Interviewer: The surface this nanobody covers is a mostly helical face of CsoR, a copper-sensing transcriptional repressor. Here are the sequences, each numbered sequentially rather than by an antibody scheme.

Target: MKKECQNCTRSKHRTEAEKKALIRRLRIISGQINGIEQMIVNDRYCDDVLIQISSTTNALKSLGNEILKSHMKTCMIKDIKDEKYEVVDDIIDLFSKLK

Starting binder: EVQLVESGGGLVQAGGSLRLSCAASGFTLEDSNSYWYRQAPGKEREWVAAIGFDRQTVYADSVKGRFTISRDNSKNTVYLQMNSLKPEDTAVYYCNVFDFSDYDRASDYWGQGTQVTVSS

The two are predicted to dock like this:
């Protein structure tokens, strides 16, 4: 049992495909932030800016939900099978961070 | 050359339905945020609906439950399905797309608009 029992919450192995998909979404979100900056520099109407901010916020929350889903499928299920039920409180806490 | 071409507008009775299309050329919608706006005569342009590159959707309160925005990447087209139309929906509808495929620079594109007229 490599460090996984004592360190499973410190790191998560992701496949190269998973990593690439997450990074691509982050890169697009960075472009959205640059777009918001351009809108402010160009004195765009506040409604337009707020709609872009909303789109960017939703994209970040969606990414967070994907990461949480992966965590639930891997680490949480393993801990429940090992009768480490305190993980439920940890998951509830993680949900509050995505609100 | 980048183009956004709206189509599908027309005259319809109150309670009816229309489906607007916004076909993009010169870039791909897959890495973009797409928006529908509308402008009634003598009024300021107002936001109607949004669909993000990740397909998350948001609607203005005045159209929520009646309008649906969607995107078909294979046709490089954004749609606005408008149901239960009211005379207050009468406006020129514009497609607006922010293209983020160049991560260093966002590009803001607008179509020419399509007229929607809802008769009472």
């Amino acid at each position: 049992m490599k460090k996984e029992c004592q360190n499973c919450t410190r790191s998560k192995h992701r496949t190269e495909a998973e990593k690439k998909a997450l990074i691509r979404r982050l890169r697009i979100i960075s472009g959205q932030i640059n777009g918001i900056e351009q809108m402010i520099v160009n004195d765009r109407y506040c409604d337009d800016v707020l709609i872009q901010i909303s789109s960017t916020t939703n994209a970040l929350k969606s990414l967070g939900n994907e990461i949480l889903k992966s965590h639930m499928k891997t680490c949480m299920i393993k801990d429940i099978k090992d009768e480490k039920y305190e993980v439920v409180d940890d998951i509830i806490d993680l949900f509050s961070k995505l609100k | 050359e980048v183009q956004l071409v709206e189509s599908g507008g027309g005259l319809v009775q109150a309670g009816g339905s229309l489906r607007l299309s916004c076909a993009a050329s010169g870039f791909t919608l897959e890495d973009s945020n797409s928006y529908w706006y509308r402008q009634a005569p003598g009024k300021e342009r107002e936001w109607v609906a949004a669909i993000g590159f990740d397909r998350q959707t948001v609607y203005a309160d005045s159209v929520k439950g009646r309008f649906t925005i969607s995107r078909d990447n294979s046709k490089n087209t954004v749609y606005l399905q408008m149901n239960s139309l009211k005379p207050e929906d009468t406006a020129v509808y514009y497609c607006n797309v922010f293209d983020f495929s160049d991560y260093d620079r966002a590009s803001d594109y607008w179509g020419q608009g399509t007229q929607v007229t809802v008769s009472s």

What does that face offer?

Designer: Hydrophobic side chains such as Ile28 and Ile51, polar ones such as Gln52 and Ser55, and charges including Arg24, Arg44 and Asp48. Every structure and outcome here is a model's prediction, with no assay behind it.

Interviewer: The first round is p.Asp104Pro in CDR3, where the aspartate only grazes the target's Asn34. What happens to binding if we go with it?

Designer: Nothing really; predicted binding is roughly unchanged. The proline's backbone hydrogen-bonds to Asn34, while the binder's Tyr103 gives up its own bond there and settles against the target's Ser30. That looks like an even trade, and the starting design remains the current lead.

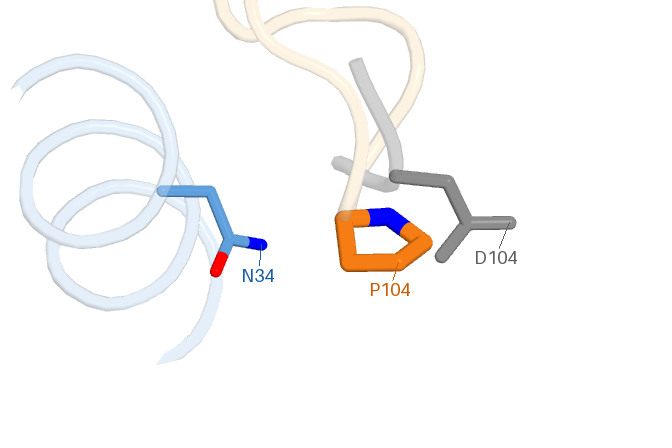
The p.Asp104Pro edit beside the target's Asn34, with the old side chain gray, the new one orange and target residues blue. Here and below, any dashes link polar atoms that lie close in one sampled model; some don't hold up in repeat predictions, and the text doesn't count them.

Interviewer: Phe98, in CDR3, rests on the target's Met39 and Gln52. Rate p.Phe98Trp as positive, negative, or null for affinity.

Designer: Positive, the model predicts, and it becomes the current lead. Tryptophan keeps those contacts and also reaches the target's Gly35. Glycine leaves a hollow on a helix surface, which the larger ring probably fills.

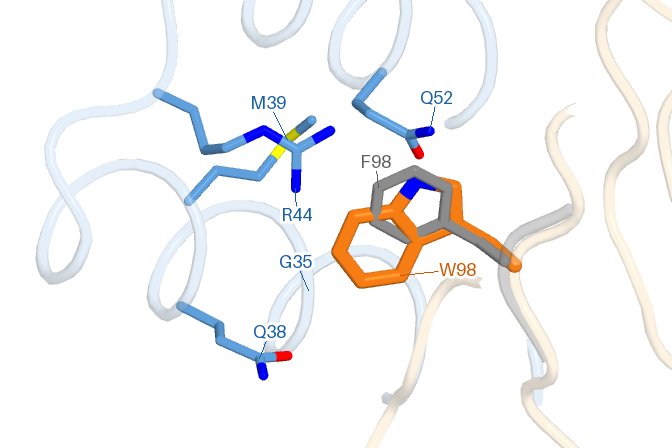
The p.Phe98Trp edit with the target's Gly35, Met39 and Gln52.

Interviewer: Asp54, in CDR2, lies loosely near the target's Arg25, Asn58, Ala59 and Ser62. Is binding preserved in the p.Asp54Leu variant?

Designer: No, it's predicted to be reduced, so we keep aspartate. Leucine leans on Arg25, and the binder's Glu30 loses a salt bridge to the target's Arg24. A negative charge may suit this arginine-rich, largely polar rim better than a greasy side chain.

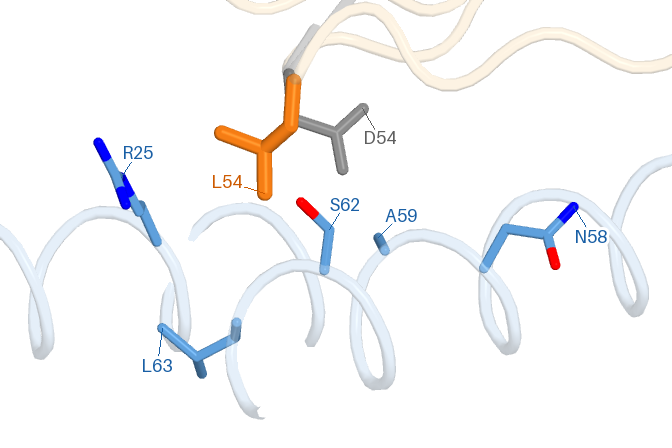
The p.Asp54Leu edit with the target's Arg25, Asn58, Ala59 and Ser62.

Interviewer: Phe100, in CDR3, lies over the target's Ile28, Gly31 and Gln32. Rate p.Phe100Tyr as a modification to binding.

Designer: Beneficial, by the prediction, and it joins the current lead. The ring keeps its packing, and both Tyr100 and the binder's Trp98 now hydrogen-bond to the target's Gln52. Adding a polar tip without disturbing the ring's fit may be what helps, even though the binder's Glu30 and Tyr37 lose their links to the target's Arg24 and Asp48.

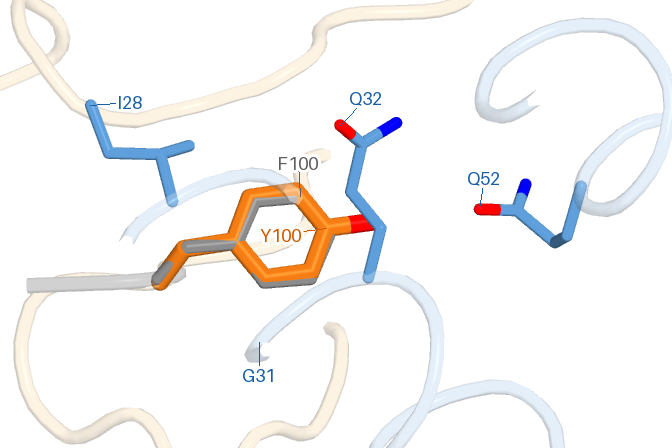
The p.Phe100Tyr edit with the target's Ile28, Gly31, Gln32 and Gln52.

Interviewer: Phe53, in CDR2, sits against the target's Arg25, Ile28, Ile29 and Ala59. Does p.Phe53Leu render the binder less effective?

Designer: Yes, far less effective in the model, so phenylalanine stays. Leucine reaches only Ile28. Contacts shift elsewhere too, with the binder's Arg45 losing its salt bridge to the target's Asp48. Being hydrophobic seems insufficient here: the patch probably needs a broad ring to span it.

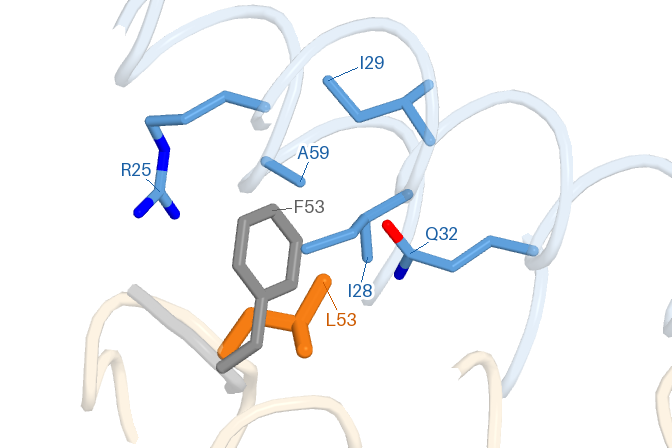
The p.Phe53Leu edit with the target's Arg25, Ile28, Ile29 and Ala59.

Interviewer: Gln56, also in CDR2, touches the target's Ser62. Characterise the binding outcome of p.Gln56Ile.

Designer: Predicted binding is essentially unchanged, and the current lead stands. Isoleucine makes the same contact, which apparently doesn't depend on an amide.

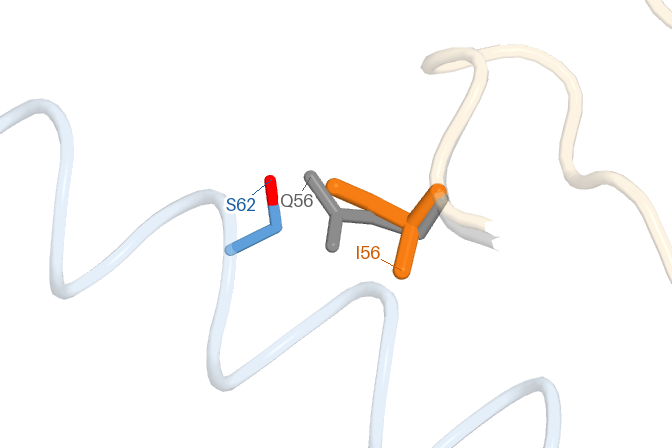
The p.Gln56Ile edit beside the target's Ser62.

Interviewer: Tyr35, in CDR1, presses against the target's Ile51 and Gln52 and hydrogen-bonds to its Gln52 and Ser55. What happens with p.Tyr35Ser?

Designer: Binding is predicted to get much weaker, so the edit is dropped. Serine makes no lasting contact, and the binder's Trp98 comes away from the target's Gln52. The binder's Asn33 takes over hydrogen bonding to Gln52 and Ser55 without rescuing the design, which suggests that the ring's bulk and reach matter.

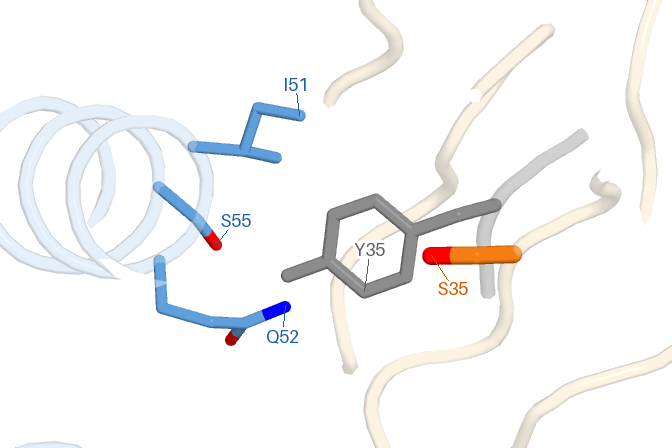
The p.Tyr35Ser edit with the target's Ile51, Gln52 and Ser55.

Interviewer: This round combines p.Glu30Asp in CDR1, p.Gly52Gln in CDR2 and p.Ala106Pro in CDR3. Glu30 skims the target's Arg24, Gly52 has no stable contact, and Ala106 brushes the target's Gly31, Gly35 and Gln38. Positive, negative, or null for affinity?

Designer: Positive, in the prediction, and all three enter the current lead. Asp30 still only skims Arg24. The binder's new Gln52 lies against the target's Ser55, hydrogen-bonding to its backbone and to the target's Asn58. Pro106 nestles against the target's Asn34 and Gln38, with a backbone hydrogen bond to the latter. Filling empty space and stiffening CDR3 are both plausible reasons, but no edit can be credited alone.

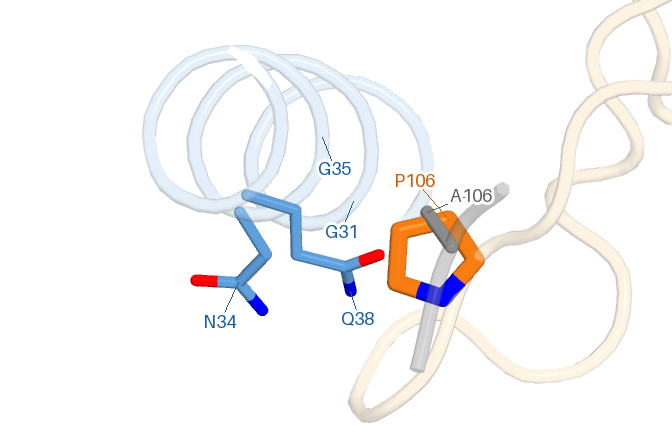
The p.Ala106Pro edit with the target's Gly31, Asn34, Gly35 and Gln38.

Interviewer: Now p.Trp98Asn, p.Tyr100Gly and p.Asp104Tyr together. Trp98 covers the target's Gly35, Met39 and Gln52; Tyr100 covers its Ile28, Gly31 and Gln32 and bonds to its Gln52; Asp104 grazes its Asn34. Is binding preserved?

Designer: No, predicted binding drops steeply, and we keep none of them. The model can't place the binder reliably, so there are no new contacts to read. Stripping both rings from CDR3 is the likely cause, though the edits can't be separated.

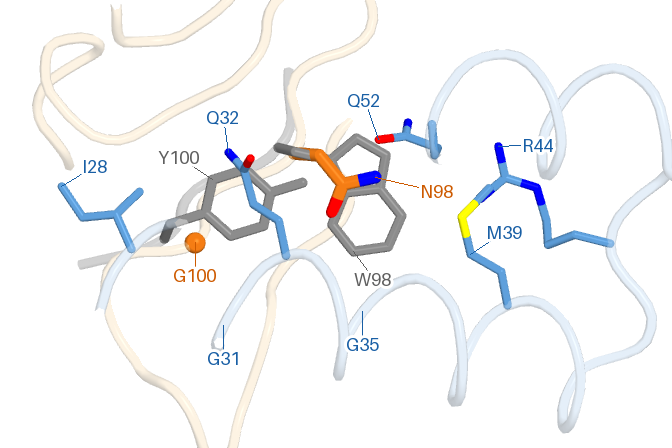
The p.Tyr100Gly and p.Trp98Asn edits with the target's Ile28, Gly31, Gln32, Gly35, Met39 and Gln52.

Interviewer: Gln56 now contacts the target's Asn58 and bonds to its backbone, Pro106 sits on the target's Asn34 and Gln38, and Asp108, in CDR3, forms a salt bridge with its Arg44. Rate p.Gln56Ser, p.Pro106Thr and p.Asp108Leu as a joint modification.

Designer: Very harmful, the model suggests, and the set is discarded. Ser56 loses touch with the target, Thr106 bonds to the backbone of the target's Gly31 instead, and Leu108 hardly meets Arg44. Several hydrogen bonds elsewhere are exchanged as well. The lost charge pair and proline packing could each contribute.

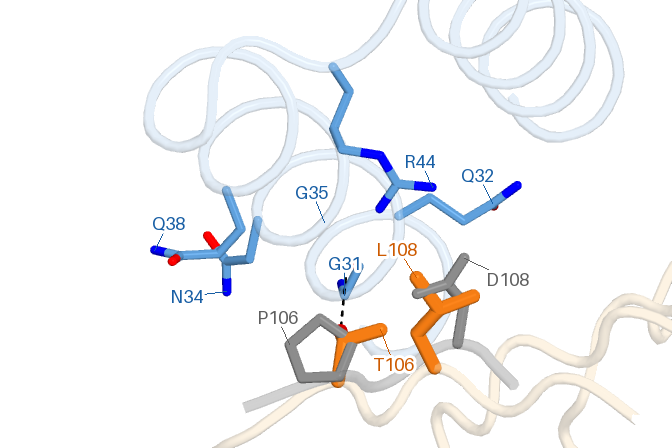
The p.Pro106Thr and p.Asp108Leu edits with the target's Gly31, Asn34, Gln38 and Arg44.

Interviewer: Back to p.Asp104Pro, now on the current lead, where the aspartate still grazes the target's Asn34. Does it make the binder less effective?

Designer: No; it's predicted to be about equally effective, and isn't adopted. Proline also just grazes Asn34, so this position seems peripheral. The binder's Tyr100 loses its hydrogen bond to the target's Gln52 at no evident cost, a caution against crediting that bond too heavily.

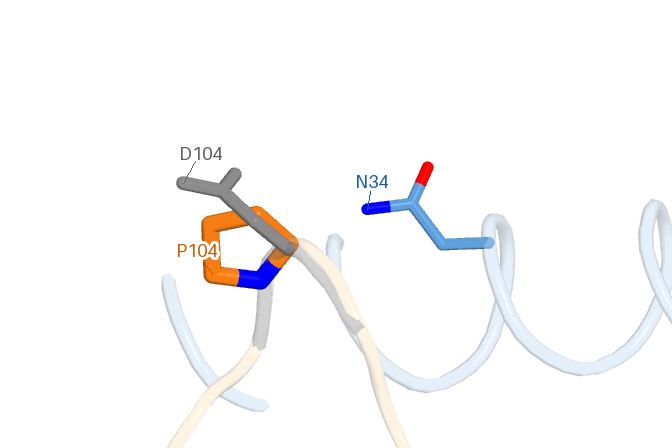
The p.Asp104Pro edit beside the target's Asn34.

Interviewer: The binder's Asp108 pairs with the target's Arg44. Characterise the outcome of p.Asp108Glu.

Designer: Unchanged binding, as modelled, so aspartate stays. Glutamate keeps the salt bridge, although the binder's Arg45 moves near the like-charged Arg44 and the Tyr100 hydrogen bond goes again. Either acid appears to serve, perhaps because arginine is flexible enough to meet both.

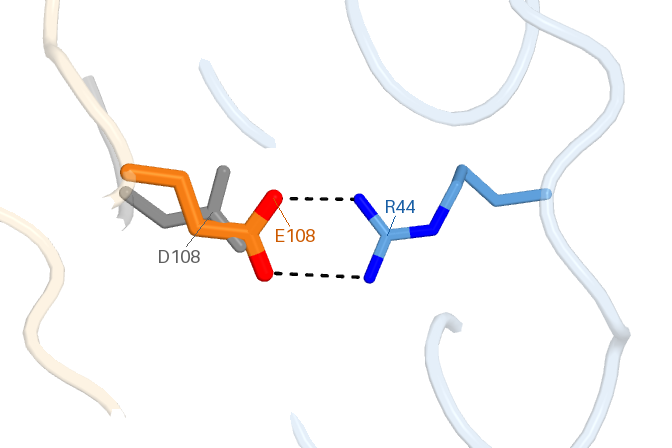
The p.Asp108Glu edit beside the target's Arg44.

Interviewer: The binder's Val58, in CDR2, makes slight contact with the target's Asn58. What happens if we go with p.Val58Thr?

Designer: Very little in predicted binding, and the current lead holds. Threonine, similar in shape, is just as marginal, so its hydroxyl seems to add nothing. The binder's Gln52 and Tyr100 lose hydrogen bonds to the target's Asn58 and Gln52, respectively, without a clear penalty.

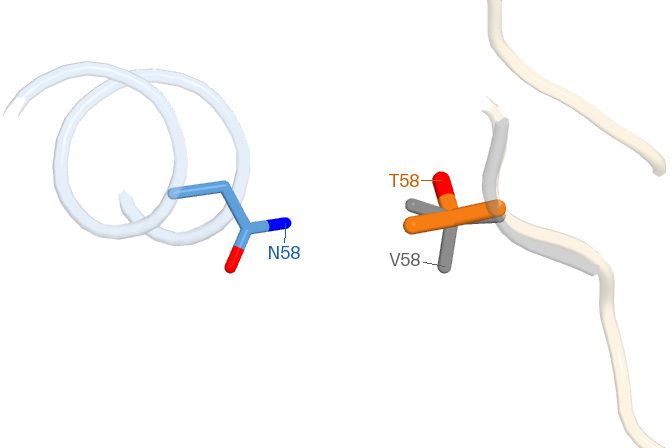
The p.Val58Thr edit beside the target's Asn58.

Interviewer: Consider p.Gln56Ile again, with the glutamine now touching the target's Asn58 and bonding to its backbone. Positive, negative, or null?

Designer: Most likely null for predicted affinity, so it isn't carried forward. Isoleucine keeps the contact without the hydrogen bond. An exposed bond like that may be worth little, since water can replace it.

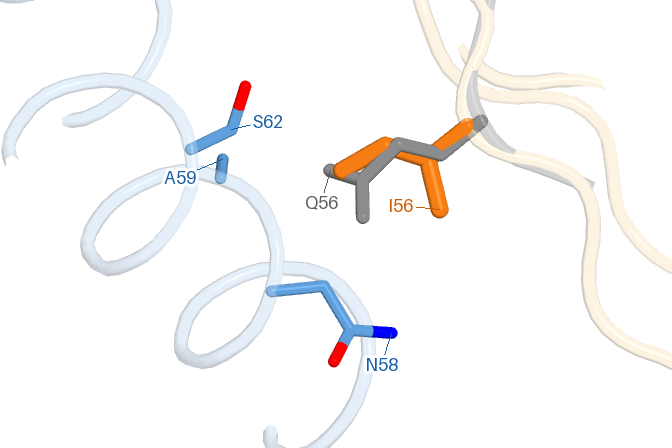
The p.Gln56Ile edit with the target's Asn58, Ala59 and Ser62.

Interviewer: This round has p.Arg55Asp, p.Gln56Ile and p.Val58Thr, all in CDR2. Arg55 has no consistent partner, Gln56 bonds to the target's Asn58, and Val58 brushes that same residue. Is binding preserved?

Designer: Yes, essentially preserved in the model, and the current lead stands. Asp55 has no partner either, Ile56 only skims the target's Ser62, and Thr58 still brushes Asn58. Tolerating even a charge reversal suggests these side chains mostly face solvent.

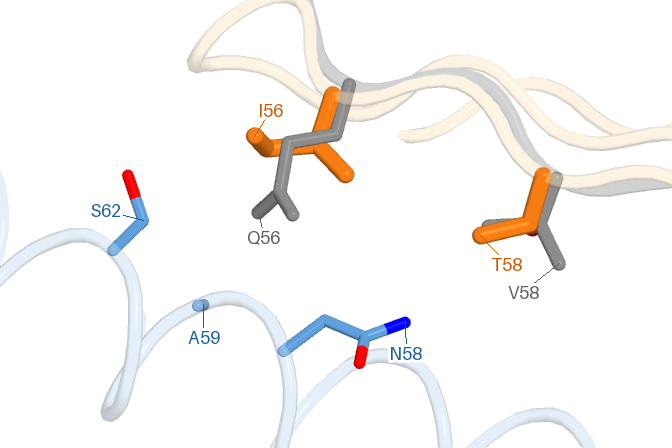
The p.Gln56Ile and p.Val58Thr edits with the target's Asn58, Ala59 and Ser62.

Interviewer: Take Gln56 and Val58, both beside the target's Asn58, along with Asp108, paired with its Arg44. Rate p.Gln56Ile, p.Val58Thr and p.Asp108Glu together.

Designer: Neutral, by the prediction, so nothing is adopted. Ile56 rests on Asn58, Thr58 brushes it, and Glu108 keeps the salt bridge. A few hydrogen bonds shift elsewhere, but edits that were neutral separately show no hidden benefit in combination.

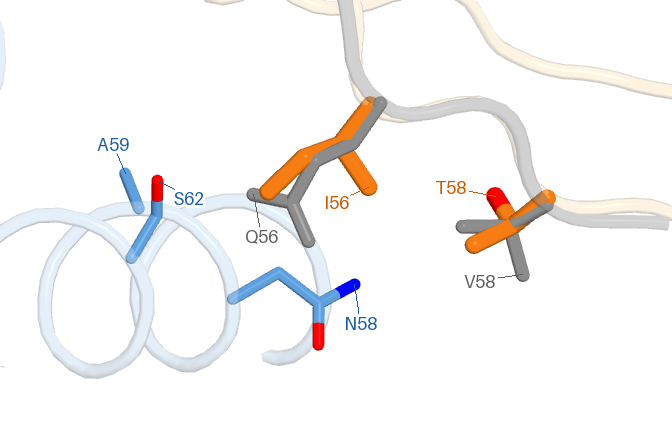
The p.Gln56Ile and p.Val58Thr edits with the target's Asn58, Ala59 and Ser62.

Interviewer: Arg105, in CDR3, lightly touches the target's Gln38. Does p.Arg105Asp leave the binder less effective?

Designer: No; it's about as effective in the model, and arginine stays. Aspartate gains a hydrogen bond to Gln38, but the cost of shedding water from a charged group may cancel the gain.

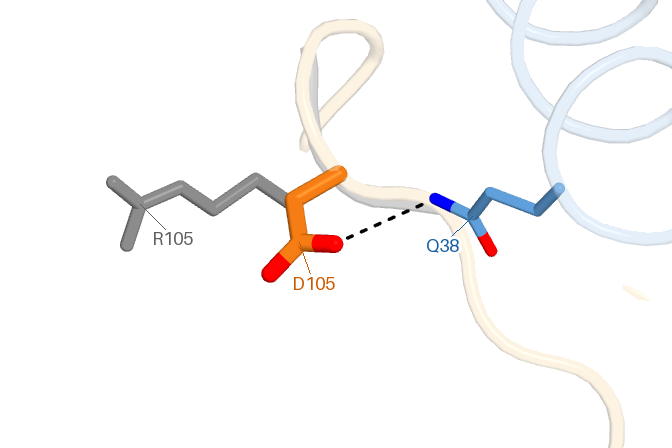
The p.Arg105Asp edit beside the target's Gln38.

Interviewer: Asn33, in CDR1, skims the target's Gln32 and Ser55; Asp104 grazes its Asn34; Pro106 sits on its Asn34 and Gln38, with a backbone bond to Gln38. Characterise p.Asn33Ser, p.Asp104Tyr and p.Pro106Trp together.

Designer: Predicted binding is badly impaired, and the edits are dropped. Ser33 skims only Gln32, and Tyr104 finds no partner. Trp106 spreads over the target's Asn34, Gly35 and Gln38 but lacks the backbone bond, and the binder's Tyr103 loses its own to Asn34. The bulky ring may distort CDR3, though the other edits could share the blame.

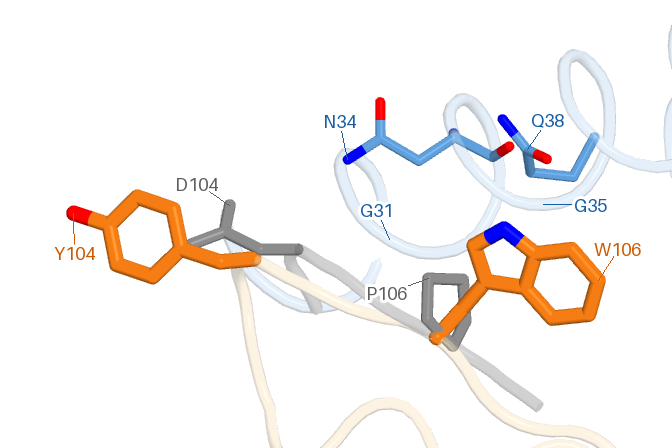
The p.Pro106Trp and p.Asp104Tyr edits with the target's Gly31, Asn34, Gly35 and Gln38.

Interviewer: Which design comes out best overall?

Designer: The one from round eight, carrying p.Glu30Asp, p.Gly52Gln, p.Phe98Trp, p.Phe100Tyr and p.Ala106Pro. It's predicted to bind far better than the start, with moderate confidence in the modelled interface.

Final binder: EVQLVESGGGLVQAGGSLRLSCAASGFTLDDSNSYWYRQAPGKEREWVAAIQFDRQTVYADSVKGRFTISRDNSKNTVYLQMNSLKPEDTAVYYCNVWDYSDYDRPSDYWGQGTQVTVSS

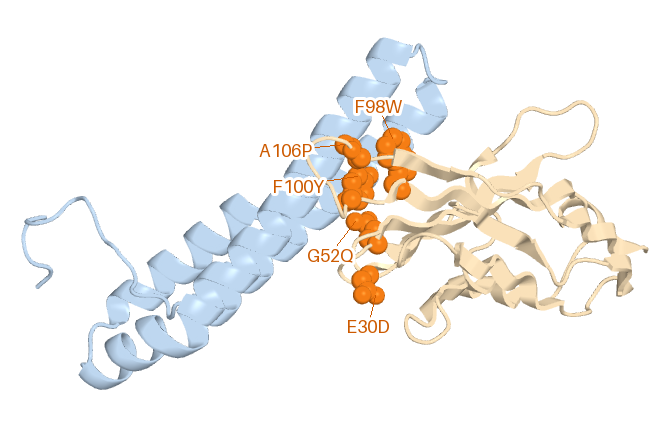
The whole final complex, with the target pale blue, the binder pale orange and side chains that differ from the start as orange spheres.

Interviewer: So what does this target want from a binder?

Designer: The predictions favor aromatic rings fitted to its helices: the binder's Tyr35 over the target's Ile51 and Gln52, Phe53 on its Arg25, Ile28 and Ala59, Trp98 across its Gly35 and Met39, and Tyr100 over its Ile28, Gly31 and Gln32. The binder's Gln52 and Pro106 look worth keeping, though neither was tested alone.

Around that core, the favored design matches charges, with the binder's Asp31 against the target's Arg24, Arg45 against its Asp48, and either acid at binder position 108 against its Arg44. Binder positions 55, 56, 58, 104 and 105 tolerate some substitutions but show no predicted gain.

The predictions argue against shrinking the core rings, putting leucine at binder position 54 and, less certainly, replacing Pro106 or removing the charge at 108. They favor better coverage of the helices over an extra hydrogen bond at the rim.